Interviewer: The target is a putative bacterial NAD(P)H nitroreductase, with this sequence: MDAIELLKTRRSVPPALLSAPGPDAAQLETLLAIATRVPDHGKLHPWRFVIYQGAAREKAGQIVYDAFMTACPDAEEAARKKESTRFTLAPLVIGVVSTAANHVKIPLWEQELSAGAVCENLVIAAHALGFGASWLTGWMAYDERVLAKLGIGSHEKLAGFVHVGTPREAVPDRPRPKLEDLVTYYGQNAGN

The starting minibinder is: SDEEEMKRLLRYARRIMEVVTEDVKDFKDRIAVLVDFLEEWGIDEPFNGMSKEELKEYLSENLN

Folding the sequences together gives this model.
Amino acid sequence: MDAIELLKTRRSVPPALLSAPGPDAAQLETLLAIATRVPDHGKLHPWRFVIYQGAAREKAGQIVYDAFMTACPDAEEAARKKESTRFTLAPLVIGVVSTAANHVKIPLWEQELSAGAVCENLVIAAHALGFGASWLTGWMAYDERVLAKLGIGSHEKLAGFVHVGTPREAVPDRPRPKLEDLVTYYGQNAGN
Amino acid sequence: SDEEEMKRLLRYARRIMEVVTEDVKDFKDRIAVLVDFLEEWGIDEPFNGMSKEELKEYLSENLN
Repeated sequence: MDAIELLKTRRSVPPALLSAPGPDAAQLETLLAIATRVPDHGKLHPWRFVIYQGAAREKAGQIVYDAFMTACPDAEEAARKKESTRFTLAPLVIGVVSTAANHVKIPLWEQELSAGAVCENLVIAAHALGFGASWLTGWMAYDERVLAKLGIGSHEKLAGFVHVGTPREAVPDRPRPKLEDLVTYYGQNAGN
Repeated sequence: SDEEEMKRLLRYARRIMEVVTEDVKDFKDRIAVLVDFLEEWGIDEPFNGMSKEELKEYLSENLN
């Protein structure tokens, strides 16, 4: 599939429809190498990865579940089921971590945008290799104590958990925004 | 068509439910789990305009 066709047709695949096999070691290296090929002002590399695969997915899932149950001991079965399987449905979860920090010339905003570019480039790379992916977050992405247990420090931010696996079902298309609502041609009247 | 797209969405929702609720026996609970996952993953949008309770009722009627 050429790049234009891929970019026009790919859809996020929910973790429930991502199954084994996940990327092998060489494919994972390829995914990560592609992911980091993004604009990076000052060549700061203000991002890194935490890889959750095999038993590590279960360990990460347990950390998240325990914190959830401590906060919400009366949670209904549906919520408990969701939290207990969040990290174990797909065979691979990649934590994309922003390491953006104050810099004399490079704004935090630009560094964080670079981390977002890494997340999207990783999703594109996964689809290009014949996998499916979803870029997700969740409440734990904003909980410093949980993130610390997941290997993400207090001065870092989680840009996303990218779930990757073999897609088992075609994902239906969905409505797209009207470009005319999003585009302004500078020097013309608004609403073009 | 809208009818064909809705049939496809229902098959998709059923496949997700089978995976995420394989160990959940009560049908009403299975629907609740499914809807929570659809909402979490931002894929409840194809059922456009339905509240969470409306979506539960709709899926209950169409997946059983």

Designer: All the structures and binding effects discussed here are computed predictions, and none is measured.

Interviewer: The first step swaps the binder's glutamate 40 to asparagine. What happens?

Designer: It scores below the starting design. Glu40, on the binder's second helix, rests against the target's Lys82 and forms salt bridges with Lys82 and Arg86. The variant has no reliable pose, but the likely cost is that a neutral amide cannot balance those positive charges. Glutamate stays.

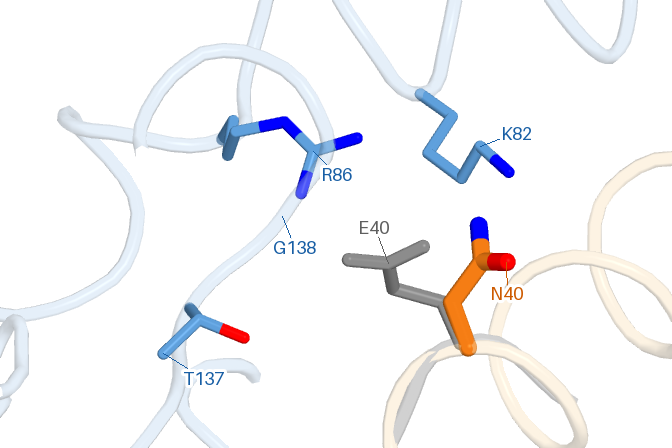
Glutamate 40 to asparagine, overlaid on the earlier pose, with the old side chain gray, the new one orange, and target Lys82, Arg86, Thr137 and Gly138 blue. Each close-up shows one of several predicted models, with close polar atoms joined by dashes; the description keeps to bonds found in a majority of the models.

Interviewer: And next door, tryptophan 41 to aspartate?

Designer: Predicted affinity decreases sharply, so tryptophan remains. Its broad ring covers a nonpolar patch made by the target's Pro14, Pro15, Ala16, Leu89 and Leu136. Where aspartate would sit is uncertain, but a small, charged group probably leaves that patch uncovered and is costly to pull out of water.

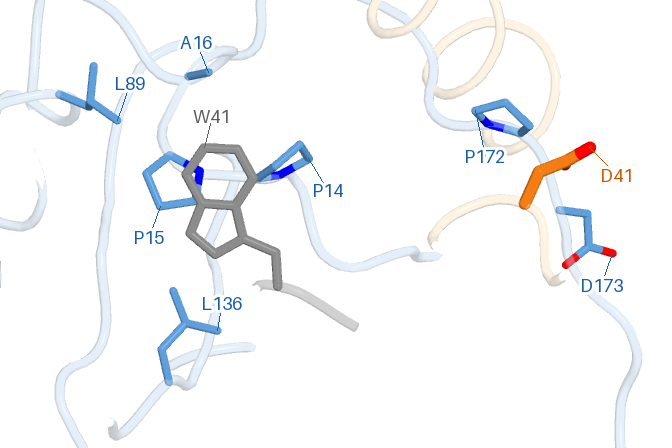
Tryptophan 41 to aspartate, overlaid on the earlier pose, near target Pro14, Pro15, Ala16, Leu89 and Leu136.

Interviewer: What about valine 33 to glutamate, on the same helix?

Designer: That swap is expected to hurt badly and is dropped. Val33 nestles against the target's Ala78 and Lys81. An acid might seem a natural partner for that lysine, yet no dependable bound arrangement emerges. My inference is that this spot suits a compact, nonpolar side chain.

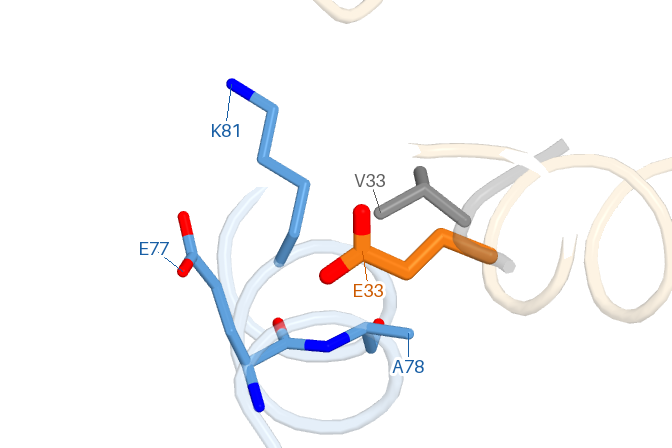
Valine 33 to glutamate, overlaid on the earlier pose, with target Glu77, Ala78 and Lys81.

Interviewer: On the binder's first helix, how does valine 20 to alanine fare?

Designer: It scores below the incumbent, which is still the starting design. Val20 makes a hydrophobic contact with the target's Leu89. Alanine may be too short to reach it, though the variant's placement is too uncertain to confirm that.

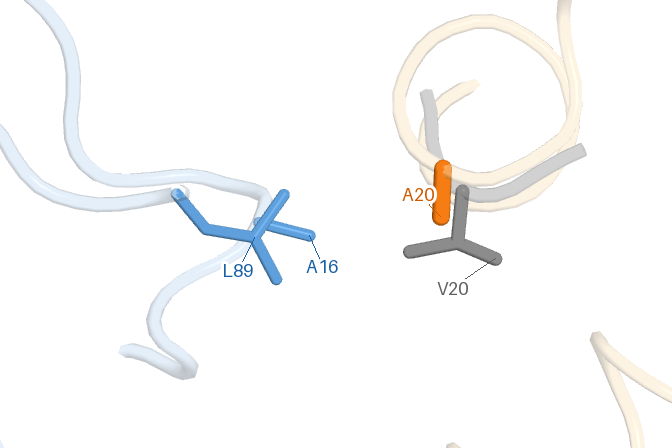
Valine 20 to alanine, beside target Ala16 and Leu89.

Interviewer: A turn back along that helix, isoleucine 16 to methionine?

Designer: Predicted affinity decreases, and isoleucine stays. Ile16 leans on the target's Leu17, while methionine's contacts cannot be assigned with confidence. Both side chains are hydrophobic, so shape may matter here, with the stiffer, branched one fitting better.

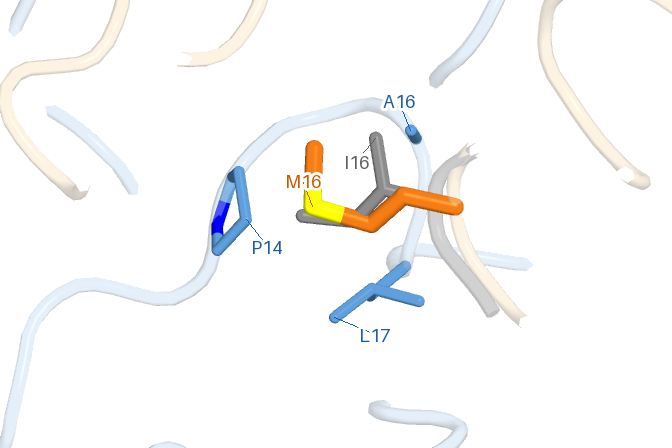
Isoleucine 16 to methionine, with target Pro14, Ala16 and Leu17.

Interviewer: What does arginine 15 to tryptophan do?

Designer: It is expected to hurt, so it is set aside. Arg15, on the first helix, lies against the target's Glu169 and forms a salt bridge with it. The variant gives no trustworthy pose, but tryptophan cannot supply that charge pairing, which plausibly explains the loss.

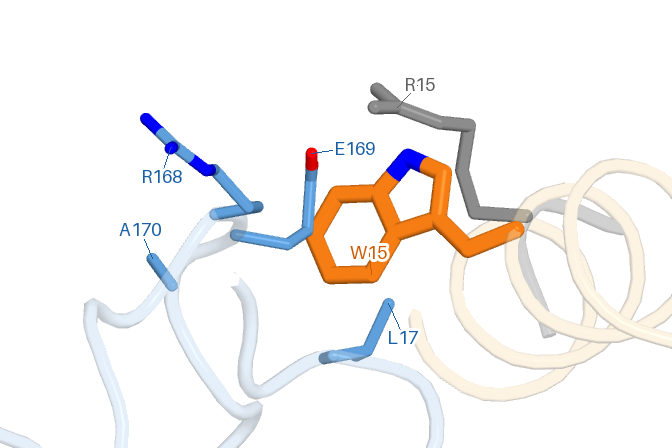
Arginine 15 to tryptophan, overlaid on the earlier pose, near target Leu17, Arg168, Glu169 and Ala170.

Interviewer: Back on the second helix, phenylalanine 37 to tyrosine?

Designer: This scores below the incumbent and is not kept. Phe37 sits against the target's Lys82 and Leu89. Tyrosine adds only a hydroxyl, which might lack room or a hydrogen-bond partner at the ring's tip. Without a reliable structure for the variant, that remains a guess.

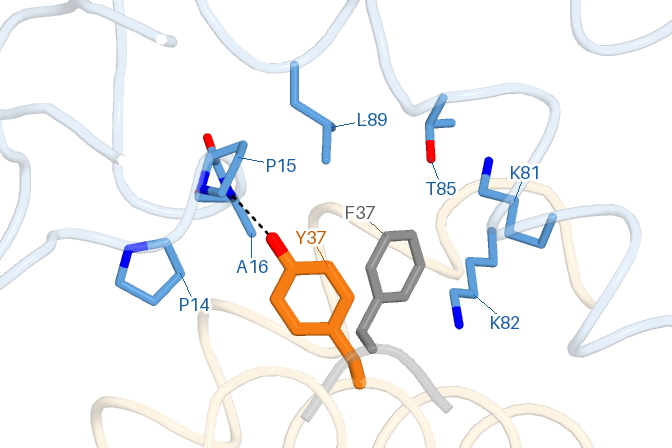
Phenylalanine 37 to tyrosine, among target residues including Lys81, Lys82, Thr85 and Leu89.

Interviewer: How about tyrosine 12 to methionine, on the first helix?

Designer: Predicted affinity increases, making this the new incumbent. Tyr12 touches the target's loop residues Pro14, Leu17, Val171 and Pro172, and methionine keeps all but Pro14. Elsewhere, binder Arg11 gains packing and a salt bridge with target Glu169, and binder Ile16 reaches target Ala16. A slimmer, flexible side chain may let the helix settle better against these loops.

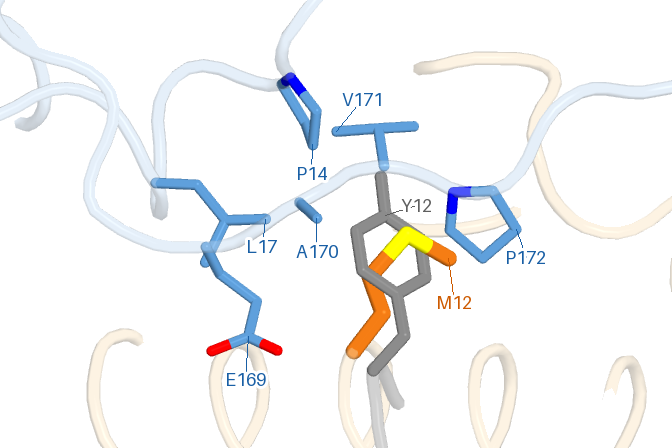
Tyrosine 12 to methionine, with target Pro14, Leu17, Glu169, Val171 and Pro172.

Interviewer: With Met12 in place, what comes of aspartate 36 to glutamate?

Designer: It scores above the incumbent and is carried forward. Asp36, on the second helix, only grazes the target's Ala78, Ala79 and Lys82. Glutamate packs against them and forms a salt bridge with Lys82, presumably because its extra methylene carries the same charge farther. Binder Ile16 also picks up target Pro14. Binder Asp29 is no longer close to the like charge of target Glu77, although binder Glu40 now sits near target Glu83.

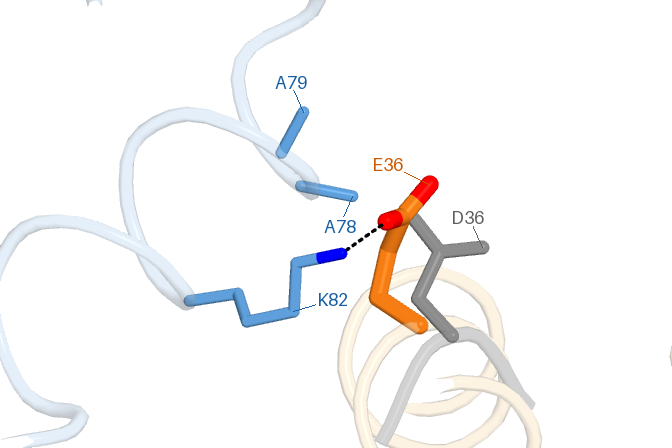
Aspartate 36 to glutamate, beside target Ala78, Ala79 and Lys82.

Interviewer: Near the start of the first helix, glutamate 5 to tyrosine?

Designer: That swap is expected to help, and it joins Met12 and Glu36 in the incumbent. Glu5 has no consistent contact with the target, whereas tyrosine lies against the target's Pro172. Aromatic rings often pair well with proline, which may account for the gain. Binder Glu40 also adds packing against target Arg86.

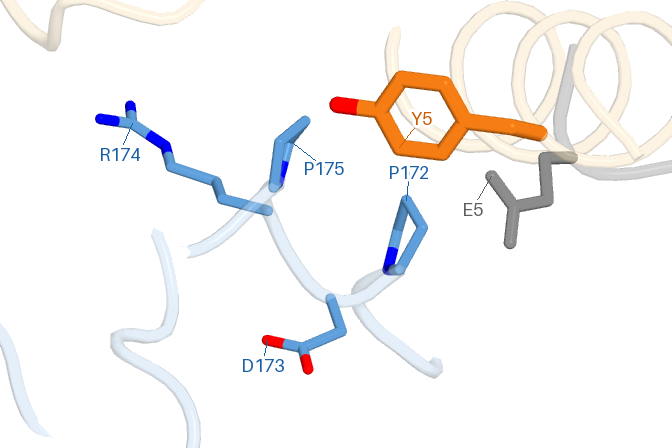
Glutamate 5 to tyrosine, with target Pro172, Asp173, Arg174 and Pro175.

Interviewer: What happens with glutamate 40 to aspartate?

Designer: Predicted affinity is about unchanged, so glutamate stays. Aspartate preserves the salt bridges to the target's Lys82 and Arg86. It gives up packing on Arg86 but also avoids the like charge of target Glu83. Charge seems to count for more than length here.

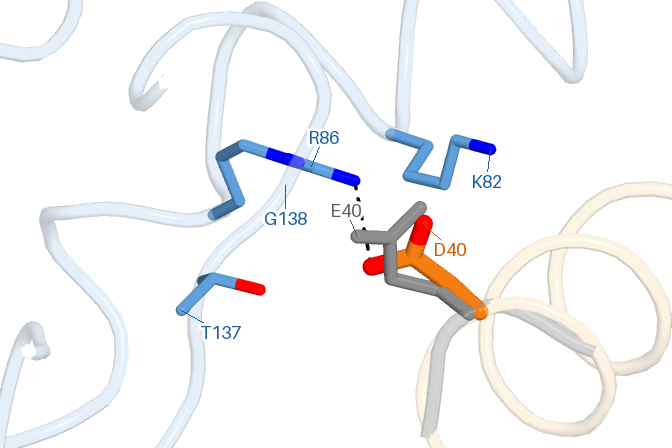
Glutamate 40 to aspartate, near target Lys82, Arg86, Thr137 and Gly138.

Interviewer: And asparagine 48 to serine, in a binder loop?

Designer: It scores about level with the incumbent and is not adopted. Neither side chain engages the target steadily, so exchanging these small polar groups probably leaves the interface alone.

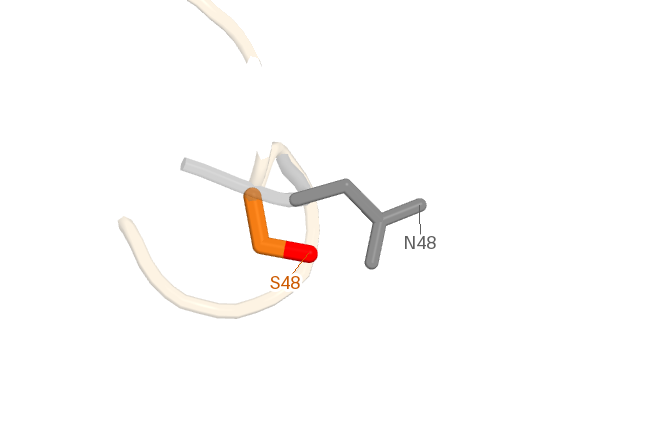
Asparagine 48 to serine, with no target residue near enough to draw.

Interviewer: How does the step from glutamate 40 to glutamine turn out?

Designer: Predicted affinity decreases, and the incumbent stands. Glutamine still rests against the target's Lys82 and Arg86, but the salt bridges vanish, along with the like-charge pairing with Glu83. Binder Ile16 also loses target Pro14, while binder Arg15 gains target Leu17. Since asparagine and glutamine each score below glutamate and aspartate holds level, negative charge looks like the important feature.

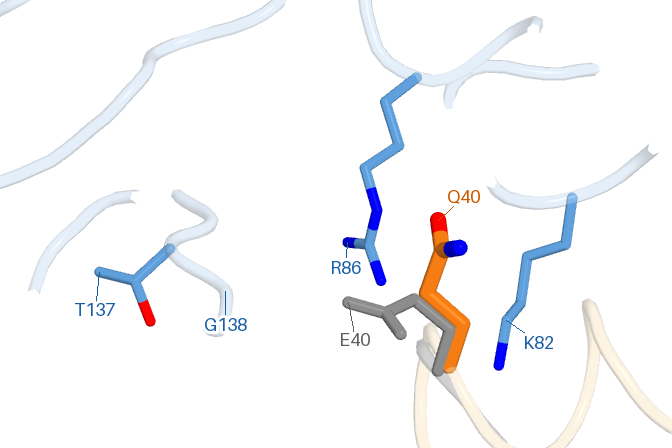
Glutamate 40 to glutamine, near target Lys82, Arg86, Thr137 and Gly138.

Interviewer: What about alanine 32 to phenylalanine, on the second helix?

Designer: It is expected to make little difference, so alanine remains. Either residue merely brushes the target's Ala78, so the larger ring apparently finds little to cover. Binder Tyr5 gains a hydrogen bond to the backbone of target Asp173, without a clear predicted benefit.

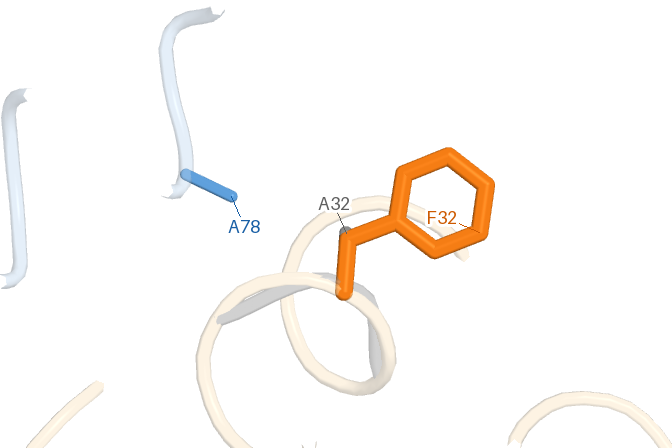
Alanine 32 to phenylalanine, beside target Ala78.

Interviewer: And phenylalanine 37 to histidine?

Designer: It scores roughly the same as the incumbent, which keeps phenylalanine. In this design Phe37 touches the target's Lys82, Arg86 and Leu89. Histidine retains only Lys82, and binder Arg15 loses its salt bridge to target Glu169, so the contacts do not explain the tie. The site may accept a smaller ring more readily than a longer one, although the tyrosine result comes from a different incumbent.

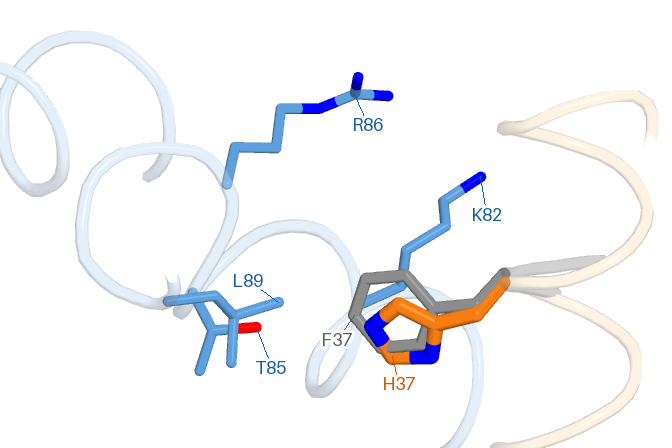
Phenylalanine 37 to histidine, with target Lys82, Thr85, Arg86 and Leu89.

Interviewer: Which design comes out best overall?

Designer: The one combining tyrosine 12 to methionine, aspartate 36 to glutamate and glutamate 5 to tyrosine. It scores far above the start, and its interface is predicted with confidence. Its sequence is: SDEEYMKRLLRMARRIMEVVTEDVKDFKDRIAVLVEFLEEWGIDEPFNGMSKEELKEYLSENLN

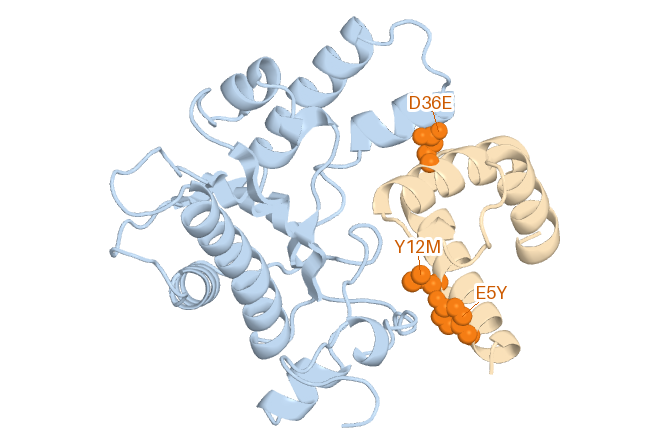
The whole final complex, with the target pale blue, the binder pale orange and the side chains that differ from the start as orange spheres.

Interviewer: So what does this target want from a binder?

Designer: The predictions favor nonpolar cover for its loops. That means a large ring at binder position 41, isoleucine at 16 against target Leu17, and valine at 20 against target Leu89. Around target Pro172, they prefer flexible methionine at binder position 12 and tyrosine at 5. Facing the target's helix, they favor compact valine at 33 and accept phenylalanine or histidine at 37.

They also favor matched charges: glutamate at binder position 36, long enough to reach target Lys82, either acid at 40 for target Lys82 and Arg86, and arginine at 15 for target Glu169.

The binder swaps to avoid most are aspartate at 41 and glutamate at 33, which put acids in place of hydrophobic contacts. Neutral amides at 40, alanine at 20, methionine at 16, tryptophan at 15 and tyrosine at 37 are also expected to hurt.